# Designing a nanobody against a PH domain-containing protein

The target was a PH domain-containing protein from the Terrabacteria group, and the sequence used may be just one domain of it. The site was largely helical, bringing together residues from near both ends of the chain.

Target sequence: MKNVTKDERENWIINIENTASTISSQLGSAVVDGVFQRYGAHSVENLNPSDLPDVFSELYAIEADLR

The binder was a 126-residue nanobody (VHH), with binding loops CDR1, CDR2 and CDR3.

Starting sequence: QVQLQESGGGLVQAGGSLRLSCAASGSISSFINMGWYRQAPGKEREFVAGIDVFGNTDYADSVKGRFTISRDNAKNTVYLQMNSLKPEDTAVYYCAVAKIYHGPDEYGNLSLMDYWGQGTQVTVSS

Predicted structure:
Amino acid sequence: MKNVTKDERENWIINIENTASTISSQLGSAVVDGVFQRYGAHSVENLNPSDLPDVFSELYAIEADLR
Amino acid sequence: QVQLQESGGGLVQAGGSLRLSCAASGSISSFINMGWYRQAPGKEREFVAGIDVFGNTDYADSVKGRFTISRDNAKNTVYLQMNSLKPEDTAVYYCAVAKIYHGPDEYGNLSLMDYWGQGTQVTVSS
């Protein structure tokens, strides 16, 4: 189980939100919503802190394919 | 609130090796990009090597094949292994970290790095 401090959580959320915004603008929000839903969440605020690195990793890979 | 301190610099003859370390005062596990930069007297600070949170690395053409960057999140430390050193590698070496991802092409934009170390001198004699 990953330990995530409050500051680390904030940093992951910022990066997730930035990446999600880019994906949503190009592919629509359904793609991002689908990623969150696989982790049991409707928004980034609902994500379990221990899942944040994995969520970012998925979004990062999607965004990288857009470049 | 993260402080970075480089160590491992010194005087070495051409062809030699040095290993630089960058110790962080706090956790580096959530920093997206970490890198080594260098500045020779009278020159601009330039990118040397970078590593992201997933372990992907990038290098300046001038050091590729000779330098290796790595990170150890458990020790909150970033390393630069420098082999086959040349006099033109003489510089103050700085480590830097970024909290926000800006893409692999942005290592050359130093303003995107959030925290900088104080530097360690590397001198390569011929």

Numbering runs sequentially along each chain, with no antibody scheme. However plausible they look, all structures and binding effects here were computed, not measured. Each design was made from, and compared with, the best so far, called the parent. The starting nanobody had no reliable predicted placement on the target.

## S29R + S30A + P104V

For S29R + S30A in CDR1 with P104V in CDR3, the predicted binding verdict was neutral. The binder still found no definite position, leaving no contacts to interpret. The starting sequence remained the parent.

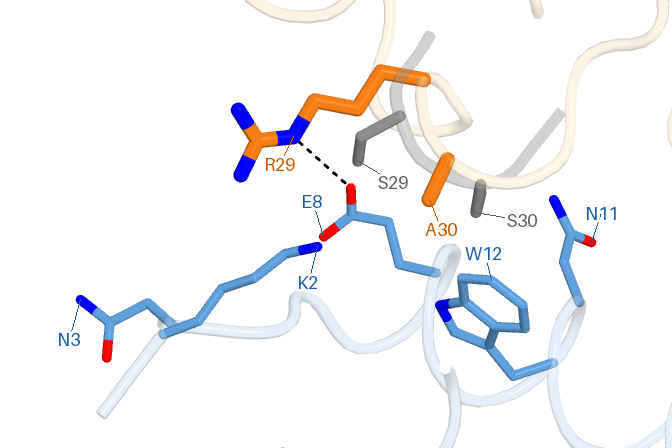
S29R and S30A near target K2, N3, E8, N11 and W12, with old side chains gray, new ones orange and target residues blue. Throughout, dashed lines are the polar contacts of just the one model drawn; some don't hold up in repeat predictions, and the text doesn't count them.

## D58H + E106D + Y107F

With D58H in CDR2 and E106D + Y107F in CDR3 swapped in, the design was predicted to bind about like the parent. None of the new side chains touched the target consistently, and the mutations were dropped.

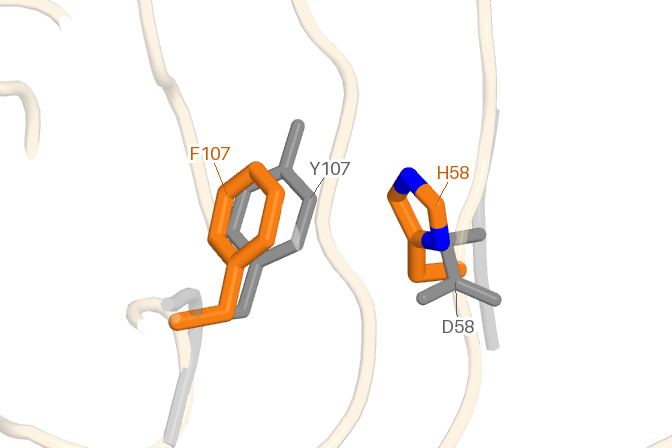
D58H and Y107F, with no target residue close enough to draw.

## S27K + Y101F + G103W

The binder was altered by S27K + Y101F + G103W, and its predicted grip tightened greatly. A defined interface now appeared. In CDR3, F101 lay against target F56 and Y60, with a backbone hydrogen bond to N15. W103 rested on target Y60, E63, A64 and R67 and hydrogen-bonded to E63. In CDR1, K27 only grazed target D7.

Aromatic rings bury broad surfaces, which made the CDR3 pair a plausible explanation, though this design alone could not apportion credit. It became the parent.

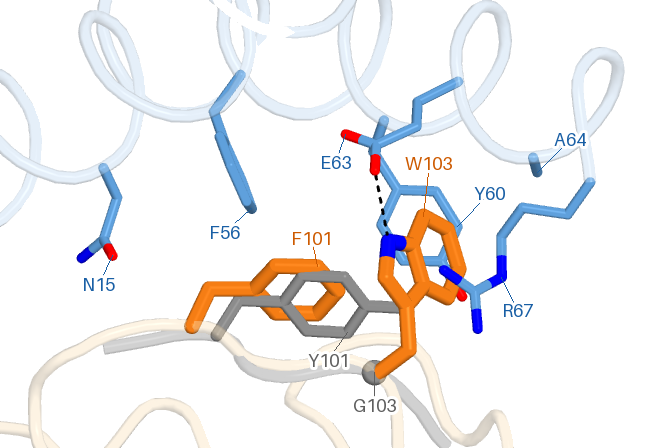
Y101F and G103W with target N15, F56, Y60, E63, A64 and R67.

## I100F

As I read the prediction, I100F was a loss for binding. In CDR3, I100 had brushed target N11, I14, N15 and N18, whereas F100 leaned on I14 alone. A rigid, nonpolar ring may have been a poor match for this asparagine-rich surface. The parent kept I100.

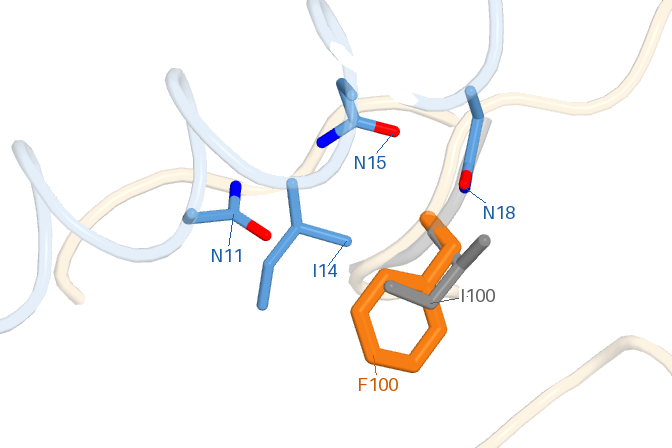
I100F with target N11, I14, N15 and N18.

## W103G

The modeled complex suggested that W103G greatly loosened binding. Reverting to glycine removed the ring that had covered target Y60, E63, A64 and R67, along with the hydrogen bond to E63, and the binder no longer docked reliably. K27 and F101 were evidently not enough without the tryptophan, which was retained.

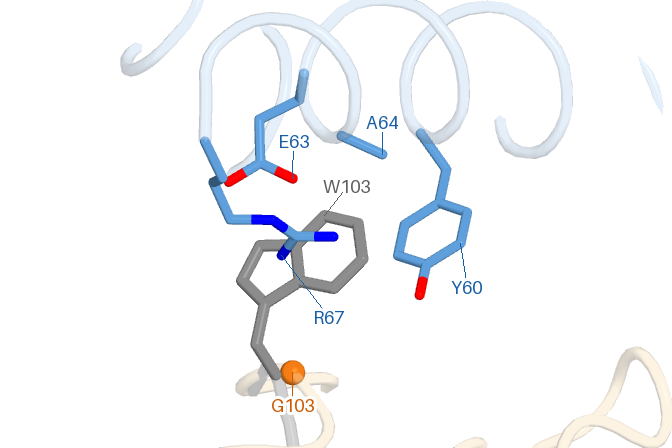
W103G with target Y60, E63, A64 and R67.

## D52F + F54Y + F101L

The predicted verdict on D52F + F54Y + F101L was strongly unfavorable. In CDR2, F52 traded the aspartate's hydrogen bond to target Y60 for packing against F56 and Y60. Y54 stayed on target F56 and S57 but left Y60, reaching W12 and hydrogen-bonding to the P53 backbone. L101 kept its predecessor's partners. New contacts therefore did not guarantee a better design, and no single mutation could yet be blamed. The parent stood.

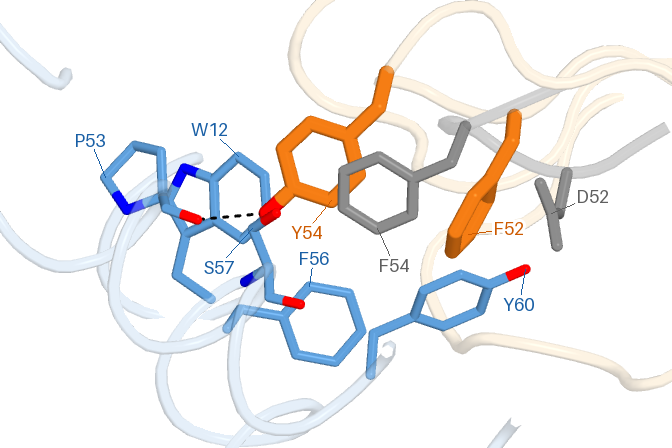
D52F and F54Y with target W12, P53, F56, S57 and Y60.

## D52N

Swapping in D52N gave a weaker predicted binder. Asparagine is about the size of aspartate but uncharged, and the hydrogen bond to target Y60 disappeared. Binder K99 also stopped packing against target N11. A carboxylate is a good acceptor for a tyrosine hydroxyl, which may explain why D52 did better. It was kept.

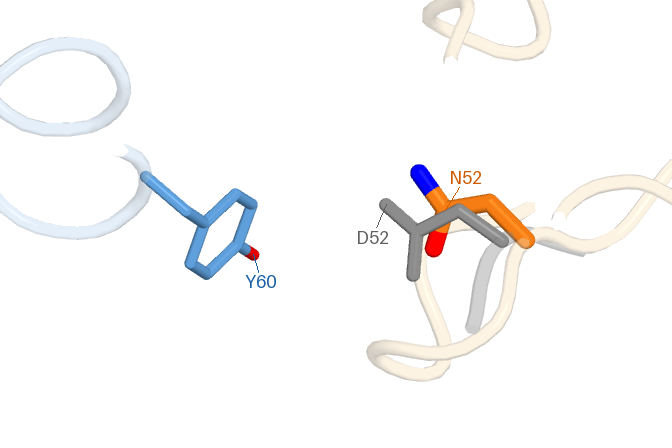
D52N with target Y60.

## I28T

I28T altered CDR1, and the predicted grip tightened. Neither isoleucine nor threonine kept in touch with the target, so the effect was presumably indirect. Elsewhere, binder I100 settled against target N11 and F101 against N15, while K99 lost its packing and backbone hydrogen bond to N11. This exchange did not clearly explain the gain. T28 was carried forward.

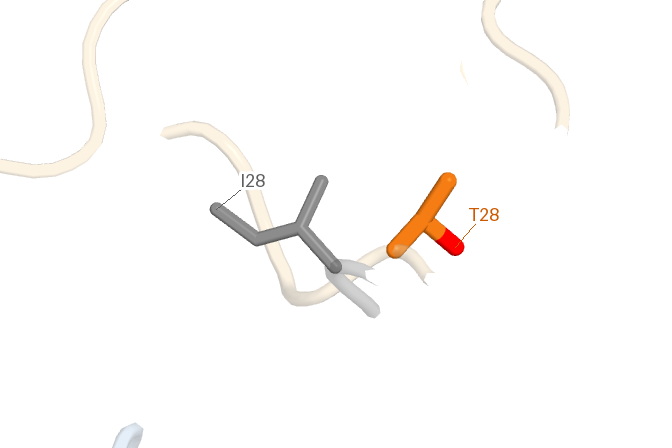
I28T, with the old binder laid onto the new pose and no target residue close enough to draw.

## W103D

I read W103D as a large predicted loss for binding. The tryptophan's contacts with target Y60, E63, A64 and R67 gave way to an uncertain placement of the whole binder. Aspartate might have paired with R67, but it would also have put a negative charge near E63. Like glycine, it probably covered too little surface. W103 stayed.

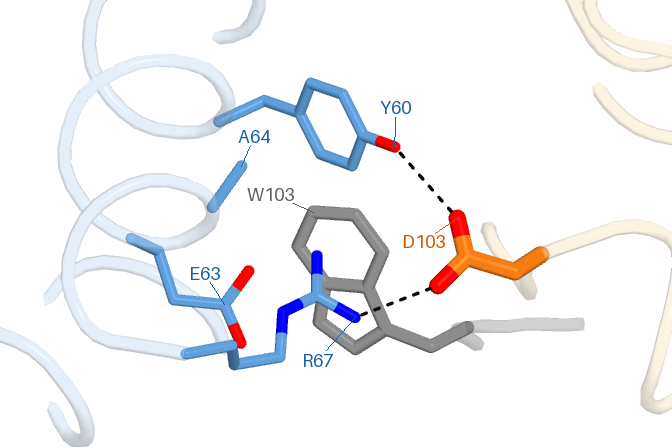
W103D with target Y60, E63, A64 and R67.

## K99N + I100S + F101M

Modeling suggested that K99N + I100S + F101M loosened binding sharply. In the parent, this CDR3 stretch had run from target N11, I14 and N15 across to F56 and Y60. The variant had no dependable placement. Lost nonpolar surface was a possible cause, but the mutations could not be judged separately, and none was kept.

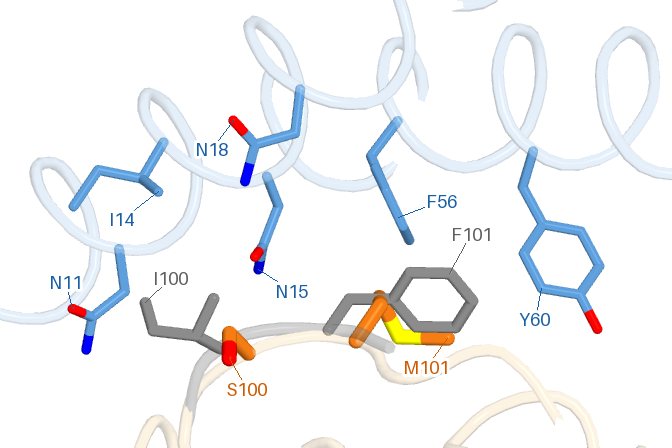
I100S and F101M, laid onto the parent's pose, with target N11, I14, N15, N18, F56 and Y60.

## I32L

For I32L in CDR1, the predicted verdict was favorable. Isoleucine had packed only against target W12, while leucine also reached N15 and F56. Binder K99 regained its packing on target N11, and F101 gave up its packing on N15.

The two isomers are about equally hydrophobic, so shape was the likely difference. Leucine branches one carbon farther from the backbone, which may have let it span both stretches of the site. This design became the parent.

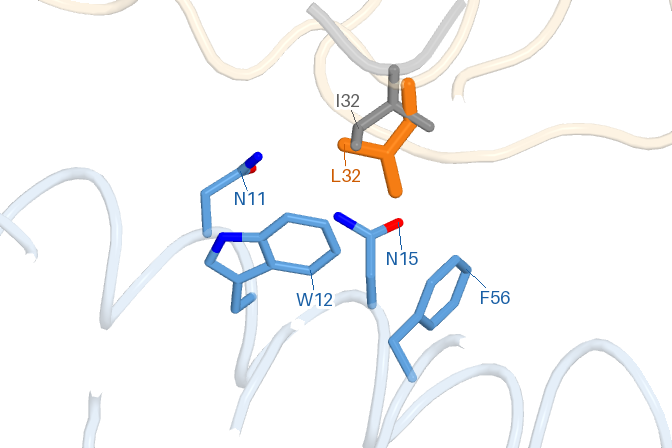
I32L with target N11, W12, N15 and F56.

## S30P + D52Y + F54L

With S30P + D52Y + F54L swapped in, the design was a much weaker predicted binder. In the parent, F54 had lain on target F56, S57 and Y60, while S30 skimmed E8 and W12, and D52 by now only grazed Y60. The variant could not be placed with confidence. A stiffened CDR1, a bulky Y52 or the missing ring at 54 could each have contributed. All were discarded.

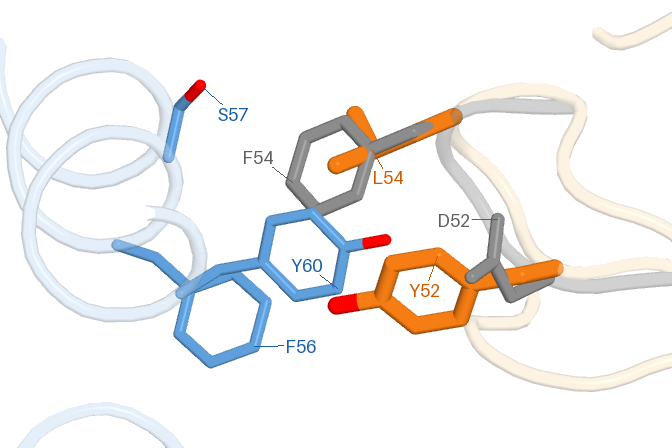
D52Y and F54L, laid onto the parent's pose, with target F56, S57 and Y60.

## G55R

G55R changed CDR2, and the predicted grip loosened. Neither residue made lasting contact with the target, although binder K99 lost its packing on target N11. The contacts explained little here. Glycine permits backbone angles that other residues resist, so arginine may have strained the loop. G55 remained.

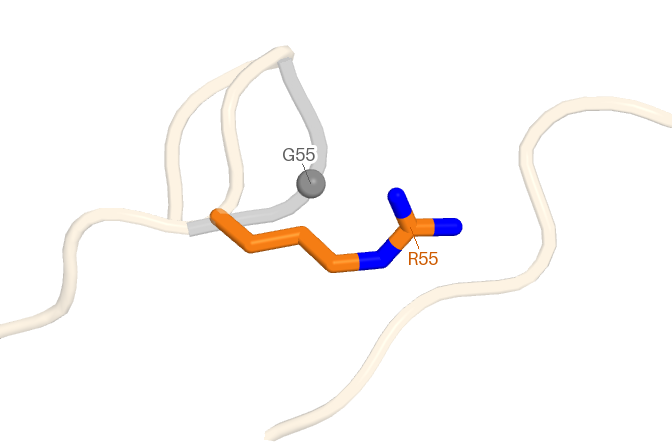
G55R, with no target residue close enough to draw.

## L32F + F54Y + W103K

To my eye, L32F + F54Y + W103K was a large predicted loss for binding. The binder shifted on the target. F32 kept target W12 and N15 but exchanged F56 for N11. Y54 left target S57 and Y60 for W12 and the P53 backbone, keeping F56. Of the tryptophan's partners, K103 retained only Y60, and binder D105 lost its salt bridge to target R67.

Binder S29 and S30 gained backbone hydrogen bonds to target D7, and S30 another to N11, but these apparently did not compensate. The parent was unchanged.

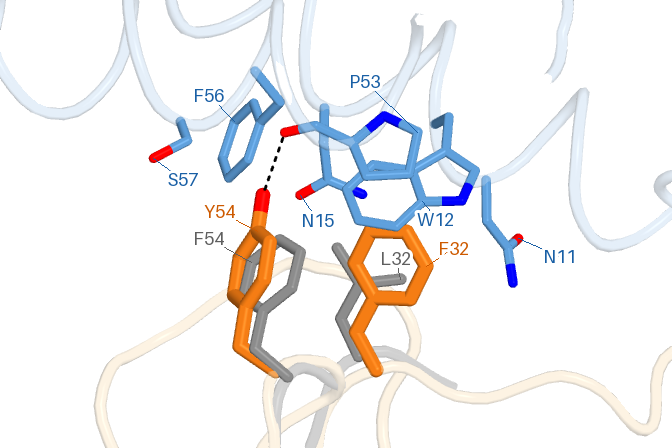
L32F and F54Y with target N11, W12, N15, P53, F56 and S57, the old binder laid onto the new pose.

## F101L

The model indicated that F101L alone greatly loosened binding. Leucine still packed against target F56 and Y60 and kept the backbone hydrogen bond to N15, so the list of partners did not explain the result. A flat phenyl ring probably fitted those aromatic neighbors more closely. This mutation may also have accounted for much of the loss with D52F + F54Y + F101L. F101 was kept.

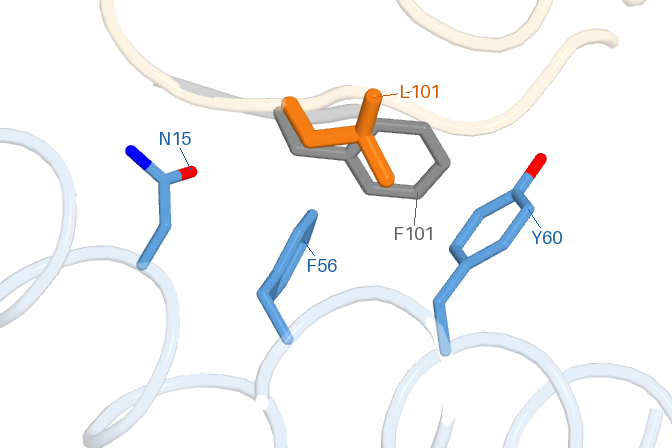
F101L with target N15, F56 and Y60.

## T28V + D52N + D105Q

The predicted verdict on T28V + D52N + D105Q was strongly unfavorable. In CDR3, the salt bridge from D105 to target R67 dwindled to a glancing contact from neutral glutamine, and N52 lost touch with target Y60. In CDR1, V28 brushed target K2 and W12, K27 packed on E8, and S29 gained packing on W12 and a backbone hydrogen bond to N11.

The broken charge pair was a reasonable suspect, but D52N had already been harmful alone, and T28V removed the threonine that had helped. The parent stood.

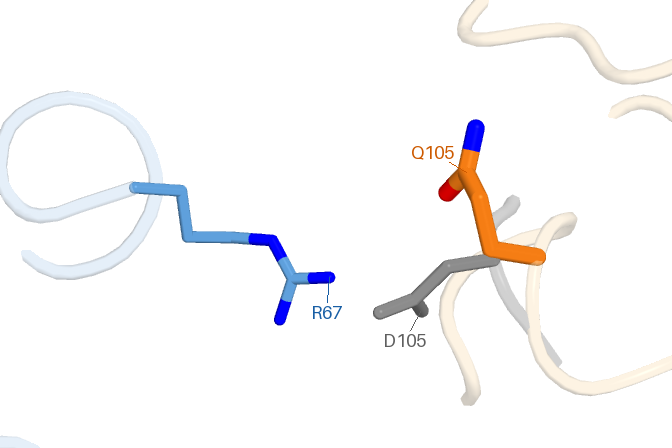
D105Q with target R67.

## F101Y

Swapping in F101Y, which restored the starting residue, gave a much weaker predicted binder. Tyrosine kept the same contacts with target N15, F56 and Y60, so these again offered no explanation. Its hydroxyl may have crowded the site or been buried without a partner. Taken with F101L, this suggested a need for phenylalanine's particular shape and nonpolar character. F101 stayed.

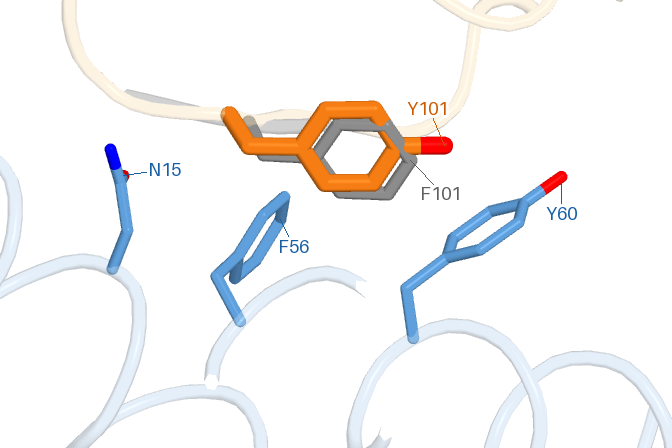
F101Y with target N15, F56 and Y60.

## S29D + D52K + W103S

The binder was altered by S29D + D52K + W103S, and its predicted grip loosened greatly. S29 and D52 had only skimmed target E8 and Y60, respectively, whereas W103 had covered Y60, E63, A64 and R67. No reliable placement survived. The earlier single mutations at 103 suggested that losing tryptophan could have sufficed, though the charge changes may have contributed. None was adopted.

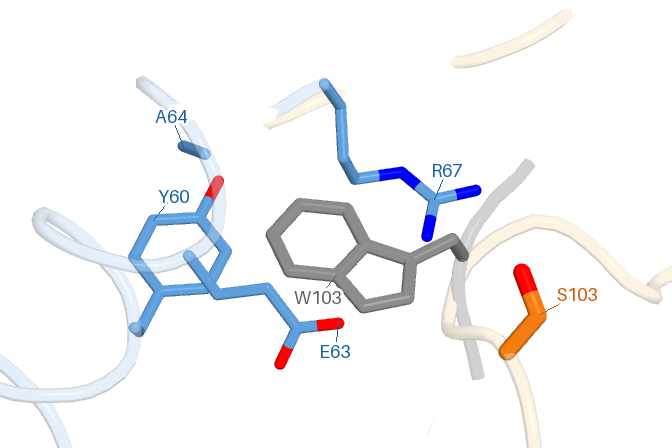
W103S, laid onto the parent's pose, with target Y60, E63, A64 and R67.

## The best design overall

The best design carried S27K + I28T + I32L + Y101F + G103W. It had a confidently modeled interface and was predicted to bind far better than the starting nanobody.

Final sequence: QVQLQESGGGLVQAGGSLRLSCAASGKTSSFLNMGWYRQAPGKEREFVAGIDVFGNTDYADSVKGRFTISRDNAKNTVYLQMNSLKPEDTAVYYCAVAKIFHWPDEYGNLSLMDYWGQGTQVTVSS

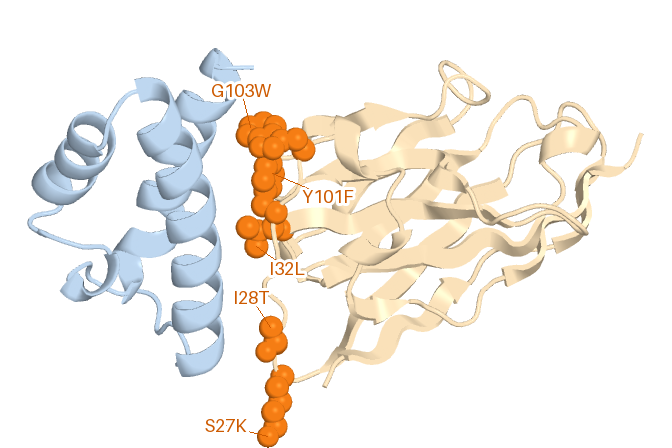
The final complex, target pale blue and binder pale orange, with side chains that differ from the start as orange spheres.

## What this target wants from a binder

The predictions favored large, closely fitting rings in CDR3. The clearest preferences were phenylalanine at binder 101, against target F56 and Y60, and tryptophan at 103, covering Y60, E63, A64 and R67 and hydrogen-bonding to E63. Leucine at binder 32 was favored for spanning target W12, N15 and F56.

Around that core, binder F54 packed on target F56, S57 and Y60, N56 hydrogen-bonded to Y60, and D105 paired with R67. The backbone of K99 hydrogen-bonded to target N11 and N15, and that of F101 to N15. These features, like K27, seem worth keeping, though F54, N56, K99, D105 and K27 were never tested singly. Binder T28, D52 and G55 were preferred over their tested replacements despite little or no direct contact in the end.

The predictions argued against small residues at binder 103, leucine or tyrosine at 101, phenylalanine at 100, asparagine at 52 and arginine at 55. Above all, they favored preserving the aromatic fit around target F56 and Y60 over adding contacts at the edge of the site.